User: How does a small protein grip an exposed sheet whose edge offers backbone hydrogen bonds and whose face mixes greasy and charged side chains? My target is a DUF4367 domain-containing protein from Halobacillus.

Target sequence: MKKLLFIIALPMVLFGCNSQDGLQGFDSKELNQKLGDVSFQPKLPTELPFEVKQADFSQPPEVQQSVNTLNFDFYGEGKEHLSLLTVNGGEVSSTSEEEYQDVEIGSVSGAYFAHDSGDQTLRWKEEDIHYVLKFMGDQSETDVSKEDLIKTAEAFE

Starting minibinder: QELLKNATVYFSADPPDEEGLKILERAILGIEKEEREKFLKRLRELLEQFRKGEITIDELHDFIFDFFKQYPDIDVFVFKNPNSLVLVIQNFQ

Model: It has to make up for the water it displaces from polar groups while covering the nonpolar ones. Here the binder's second strand pairs with the target's edge along E91, S93 and T95, with the binder's third helix alongside. Every structure and outcome here is computed, and nothing is measured.

User: The first trial is F68Q with F79L. Binder F68 rests on target T95, and F79, in the second strand, covers target L85, V87, V92, H130 and V132. What is the expected effect?

Model: Binding is expected to diminish. Q68 only grazes target T95, and L79 keeps just V87 and V92. Leucine probably covers this largely nonpolar patch too sparsely, though either replacement could be responsible.

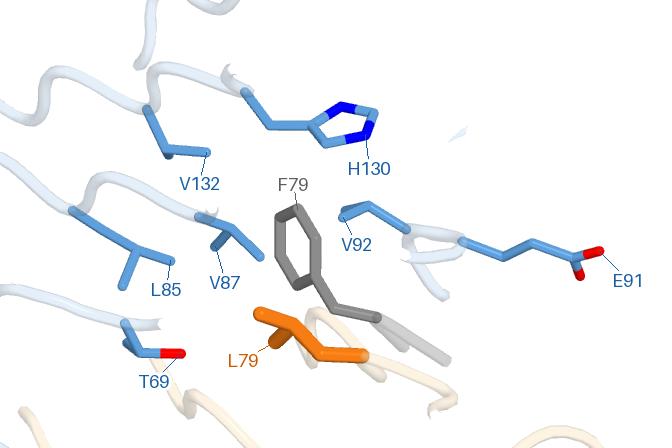
F79L near target T69, L85, V87, E91, V92, H130 and V132, with the old side chain gray, the new one orange and target residues blue. Only one of the repeated predictions is pictured each time, with dashes for its possible hydrogen bonds; only those that persist from model to model count as bonds in the text.

User: Binder F92, in a loop, lies against target F113 and H115. Is F92Y positive, negative or null for affinity?

Model: Positive, by prediction, and this becomes the current lead. Y92 lies against target H115, while binder D75 loses its hydrogen bond to target S94. A ring with a hydroxyl may suit these partly polar surroundings, but the contacts do not explain the gain.

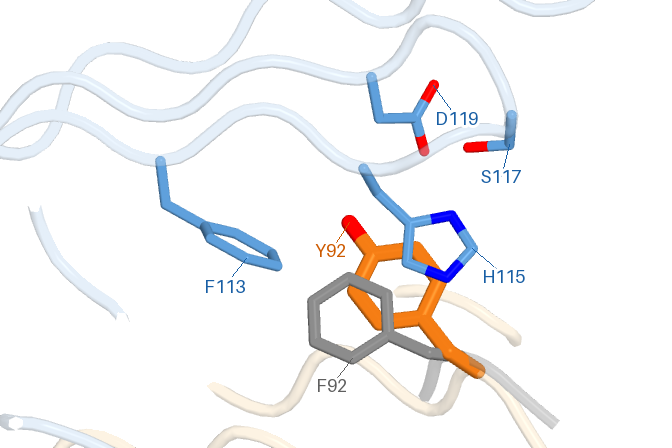
F92Y beside target F113, H115, S117 and D119.

User: H61, on the binder's third helix, hydrogen-bonds to target S93. Does binding survive H61K intact?

Model: No, predicted binding weakens, so H61 stays. K61 finds no lasting partner, and binder K69 loses its hydrogen bond to the backbone of target T95, despite new polar contacts elsewhere. Compact histidine may fit here better than a flexible, charged chain.

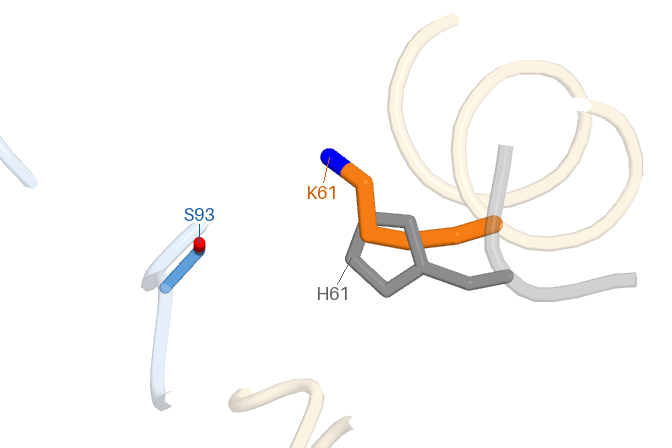
H61K beside target S93.

User: Take S12D, V78M and Y92S. Binder loop residue S12 has no stable contact, V78 pairs backbones with target S93, and Y92 meets target H115. Does recognition improve?

Model: No, modelled recognition worsens against the current lead. D12 brushes target Q64 and Q65, M78 keeps the pairing, and S92 hardly reaches target H115 and S117. Binder F79 also slips off target V132. Losing the tyrosine ring is a plausible cause, though it is not isolated.

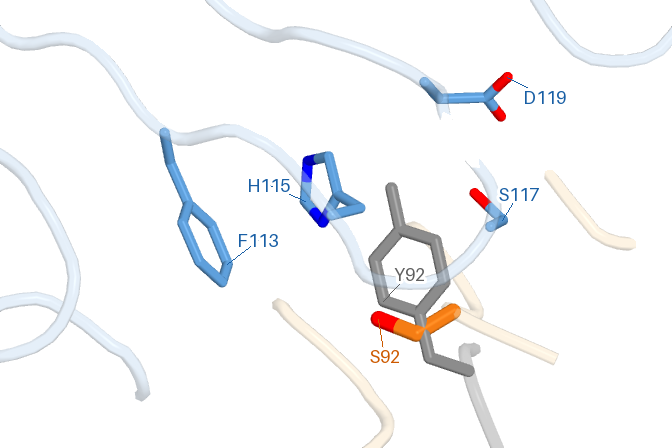
Y92S beside target F113, H115, S117 and D119.

User: F65, on the binder's third helix, spans target S93, S94 and T95. What should I expect from F65T?

Model: Expect diminished binding, so F65 stays. T65 reaches only target T95, and binder K69 loses its hydrogen bond to that residue and its salt bridge to target E98. Short, beta-branched threonine suits helices poorly and may disturb how this one sits.

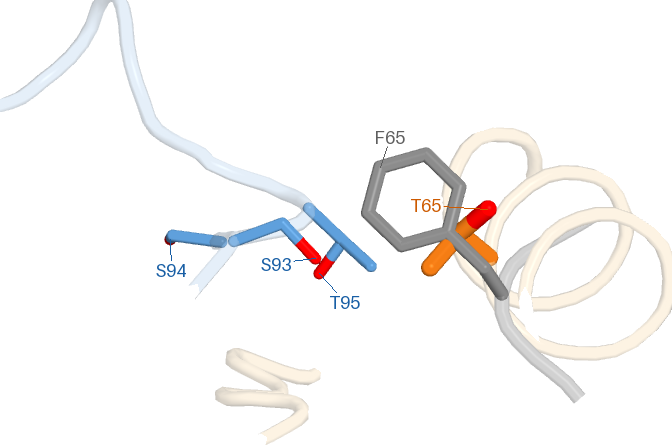
F65T against target S93, S94 and T95.

User: Rate H61E, V78A and Q90M together. Binder H61 and the V78 backbone bond to target S93. Q90, in the third strand, hydrogen-bonds to target T121 and leans on K134.

Model: Negative for predicted affinity, so the current lead stands. E61 scarcely meets target S93, A78 preserves the pairing, and M90 keeps target K134 but gives up the T121 bond. Binder K69 again loses its polar contacts. Lost hydrogen bonds and alanine's weak preference for strands could each contribute.

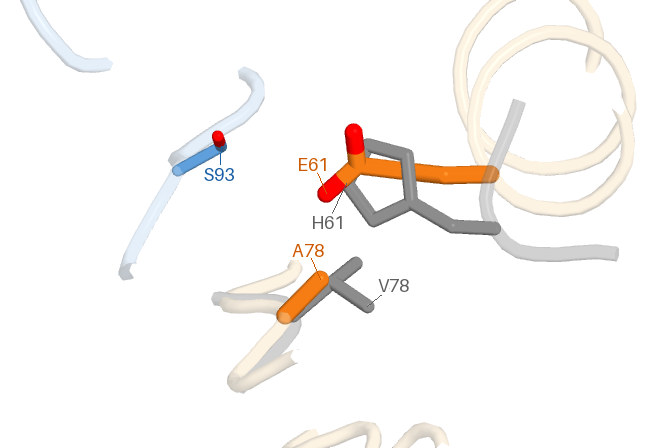
V78A and H61E around target S93.

User: Does binding survive S12D, F65L and D75M? Binder S12 has no regular partner, F65 covers target S93 through T95, and second-strand D75 hydrogen-bonds to target S96 and Y100.

Model: Yes, it is predicted to stay about the same, and the current lead is kept. D12 meets target Q64, L65 covers target S93 and T95, and M75 lies against target S96 and F113. New packing may offset the lost polar contacts, which include those of binder K69.

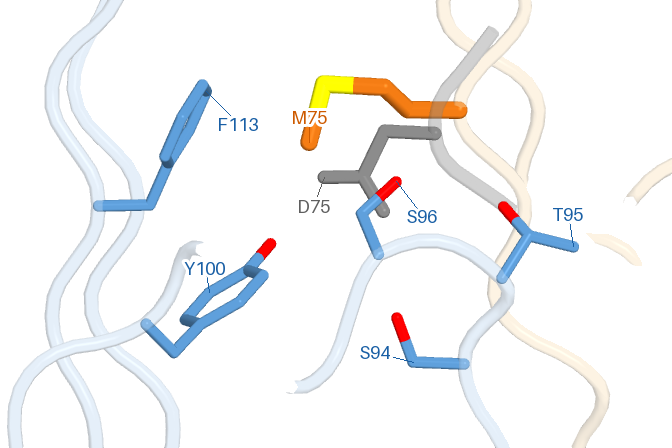
D75M among target S94, T95, S96, Y100 and F113.

User: Binder V78 and K80 pair backbones with target S93 and E91 respectively, and K80 also forms a salt bridge with E91. Do V78I and K80E improve recognition?

Model: Yes, computed recognition improves, and both join Y92 in the current lead. The pairings persist and the salt bridge disappears, so the contacts offer no explanation. Isoleucine might support the strand better, but neither replacement can take the credit alone.

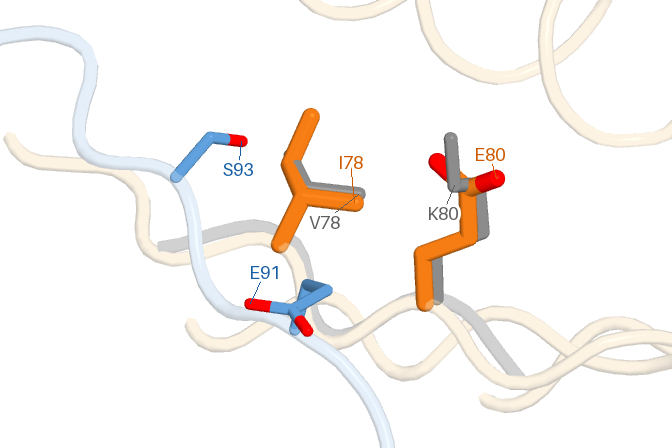
V78I and K80E opposite target E91 and S93.

User: G20, in the binder's first helix, makes no steady contact, while Y92 now rests on target H115 and D119. What is the expected effect of G20E with Y92N?

Model: Binding is expected to diminish, so neither is kept. E20 skims target P61. N92 touches and hydrogen-bonds to target H115, but binder K5 loses its salt bridge to target D119. A small amide may be a poor substitute for a ring, although G20E could share the blame.

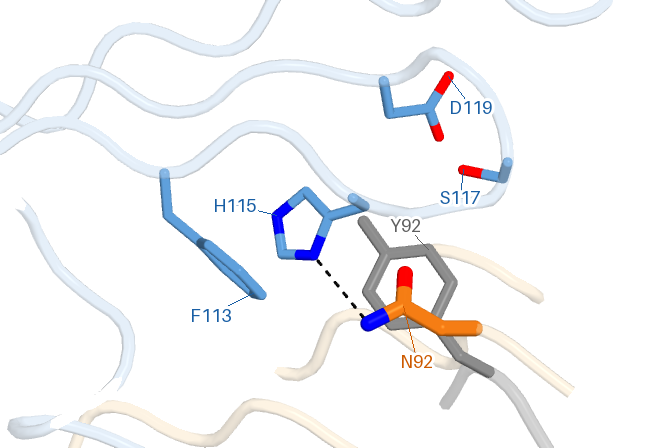
Y92N beside target F113, H115, S117 and D119.

User: Rate K5R, D14N and D75T. In the binder's loops, K5 forms a salt bridge with target D119 and D14 grazes target Q64 and Q65. Binder D75 bonds to target Y100.

Model: Most likely null for predicted affinity, leaving the current lead in place. R5 has no stable partner, while N14 and T75 hydrogen-bond to the target backbone at E62 and S96 respectively. Binder K69 lets go of target T95 and E98, so gains and losses may cancel.

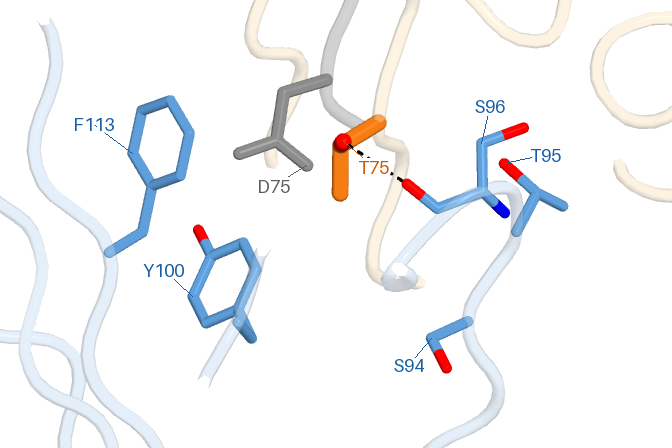
D75T among target S94, T95, S96, Y100 and F113.

User: Consider D17S, F77I and V88D. Binder loop residue D17 brushes target P61. Second-strand F77 contacts target V92, S94, Y100, T121 and R123, and third-strand V88 rests on target L85. Does binding survive?

Model: Yes, and it is predicted to improve, so all three enter the current lead. S17 hydrogen-bonds to target E62, and I77 settles on target V132. D88 keeps target L85 and adds a salt bridge to K134. Binder N6, T8 and S12 gain hydrogen bonds to target S83, N71 and Q65 respectively. This wider polar network may account for the gain, though the individual contributions are unresolved.

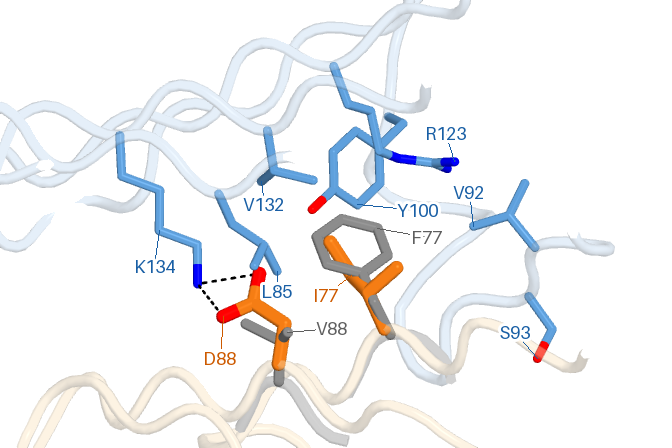
F77I and V88D among target L85, V92, S93, Y100, R123, V132 and K134.

User: K69, on the binder's third helix, holds target T95 and E98, and I77 sits on target V132. Do K69L and I77S improve recognition?

Model: No, predicted recognition is far worse, and both are dropped. The binder cannot be placed reliably, so there are no new contacts to interpret. Earlier variants lose K69's contacts without an overall penalty, which casts suspicion on putting small, polar serine at 77. K69L could still contribute.

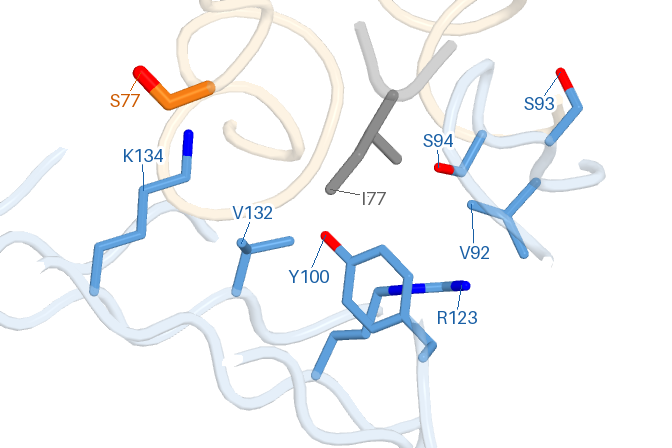
I77S, with the variant laid onto the earlier design's pose, near target V92, S93, S94, Y100, R123, V132 and K134.

User: What is the expected effect of I77Y alone, replacing that same isoleucine on target V132?

Model: Essentially none is expected, so I77 stays. Y77 reaches target V92, S93, S94, R123 and V132, while binder S12 and D75 lose hydrogen bonds. Either a branched or an aromatic side chain seems to supply enough nonpolar bulk, and broader contact need not be an advantage.

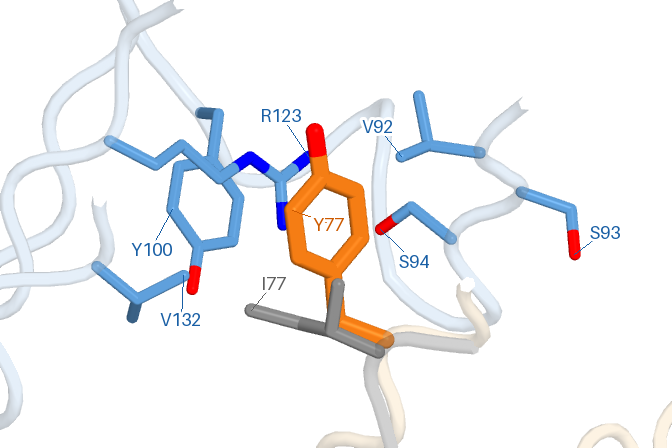
I77Y among target V92, S93, S94, Y100, R123 and V132.

User: Rate F65R with V76A. Binder F65 lies across target S93 through T95, and second-strand V76 pairs backbones with target T95.

Model: Null, most likely, for computed affinity, so the current lead stands. R65 only skims target T95, while A76 keeps the pairing and nestles against that residue. Binder H61 loses its bond to target S93. Arginine and leucine both suit helices better than threonine, which may be why they are tolerated at 65, although neither appears alone.

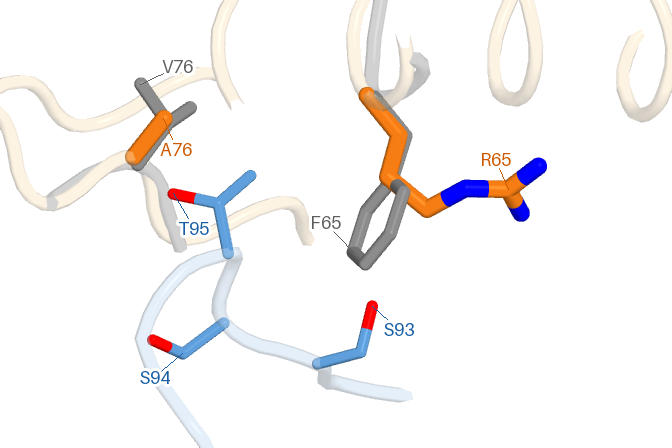
V76A and F65R beside target S93, S94 and T95.

User: Binder K5 now forms salt bridges with target D119 and D138, and E80 pairs backbones with target E91. Does binding survive K5H with E80K?

Model: Yes, it is predicted to remain about intact, and neither is adopted. H5 has no lasting contact, and binder N6 and S12 lose hydrogen bonds, while K80 regains the salt bridge to target E91. Either these changes balance, or the bridges are worth little in competition with water.

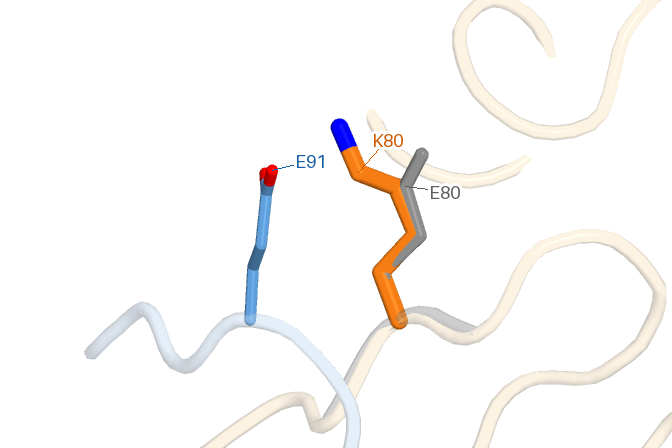
E80K opposite target E91.

User: Which design ranks best overall?

Model: The current lead, carrying D17S, F77I, V78I, K80E, V88D and F92Y. Its predicted binding is far better than that of the start, and its interface is modelled with confidence.

Final sequence: QELLKNATVYFSADPPSEEGLKILERAILGIEKEEREKFLKRLRELLEQFRKGEITIDELHDFIFDFFKQYPDIDVIIFENPNSLVLDIQNYQ

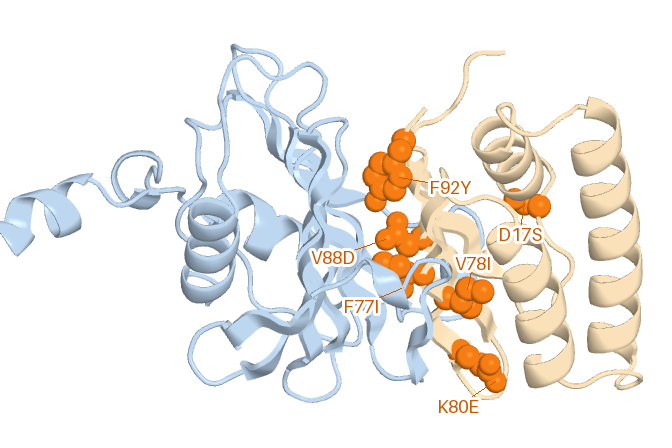
The whole final complex, with the target pale blue, the binder pale orange and side chains that differ from the start as orange spheres.

User: What does this target want from a binder?

Model: The predictions favor a strand whose positions 76, 78 and 80 pair with the backbone of target T95, S93 and E91. Between them, they favor nonpolar bulk at binder 77, either branched or aromatic, and phenylalanine at 79 over the patch around target L85, V87 and V132. Tyrosine at binder 92, beside target H115, is the only replacement predicted to help when made alone. On the binder's third helix, histidine is preferred at 61, and 65 seems to need a sizeable side chain that suits a helix.

Isoleucine at binder 78 and glutamate at 80 are favored as a pair. Serine at 17 and aspartate at 88, facing target E62 and K134, are favored together with isoleucine at 77. Binder positions 5 and 75 look more tolerant.

The clearest replacements to avoid are H61K and F65T. Combined replacements also argue against small polar residues at binder 92, a smaller side chain at 79 and, above all, serine at 77 together with leucine at 69.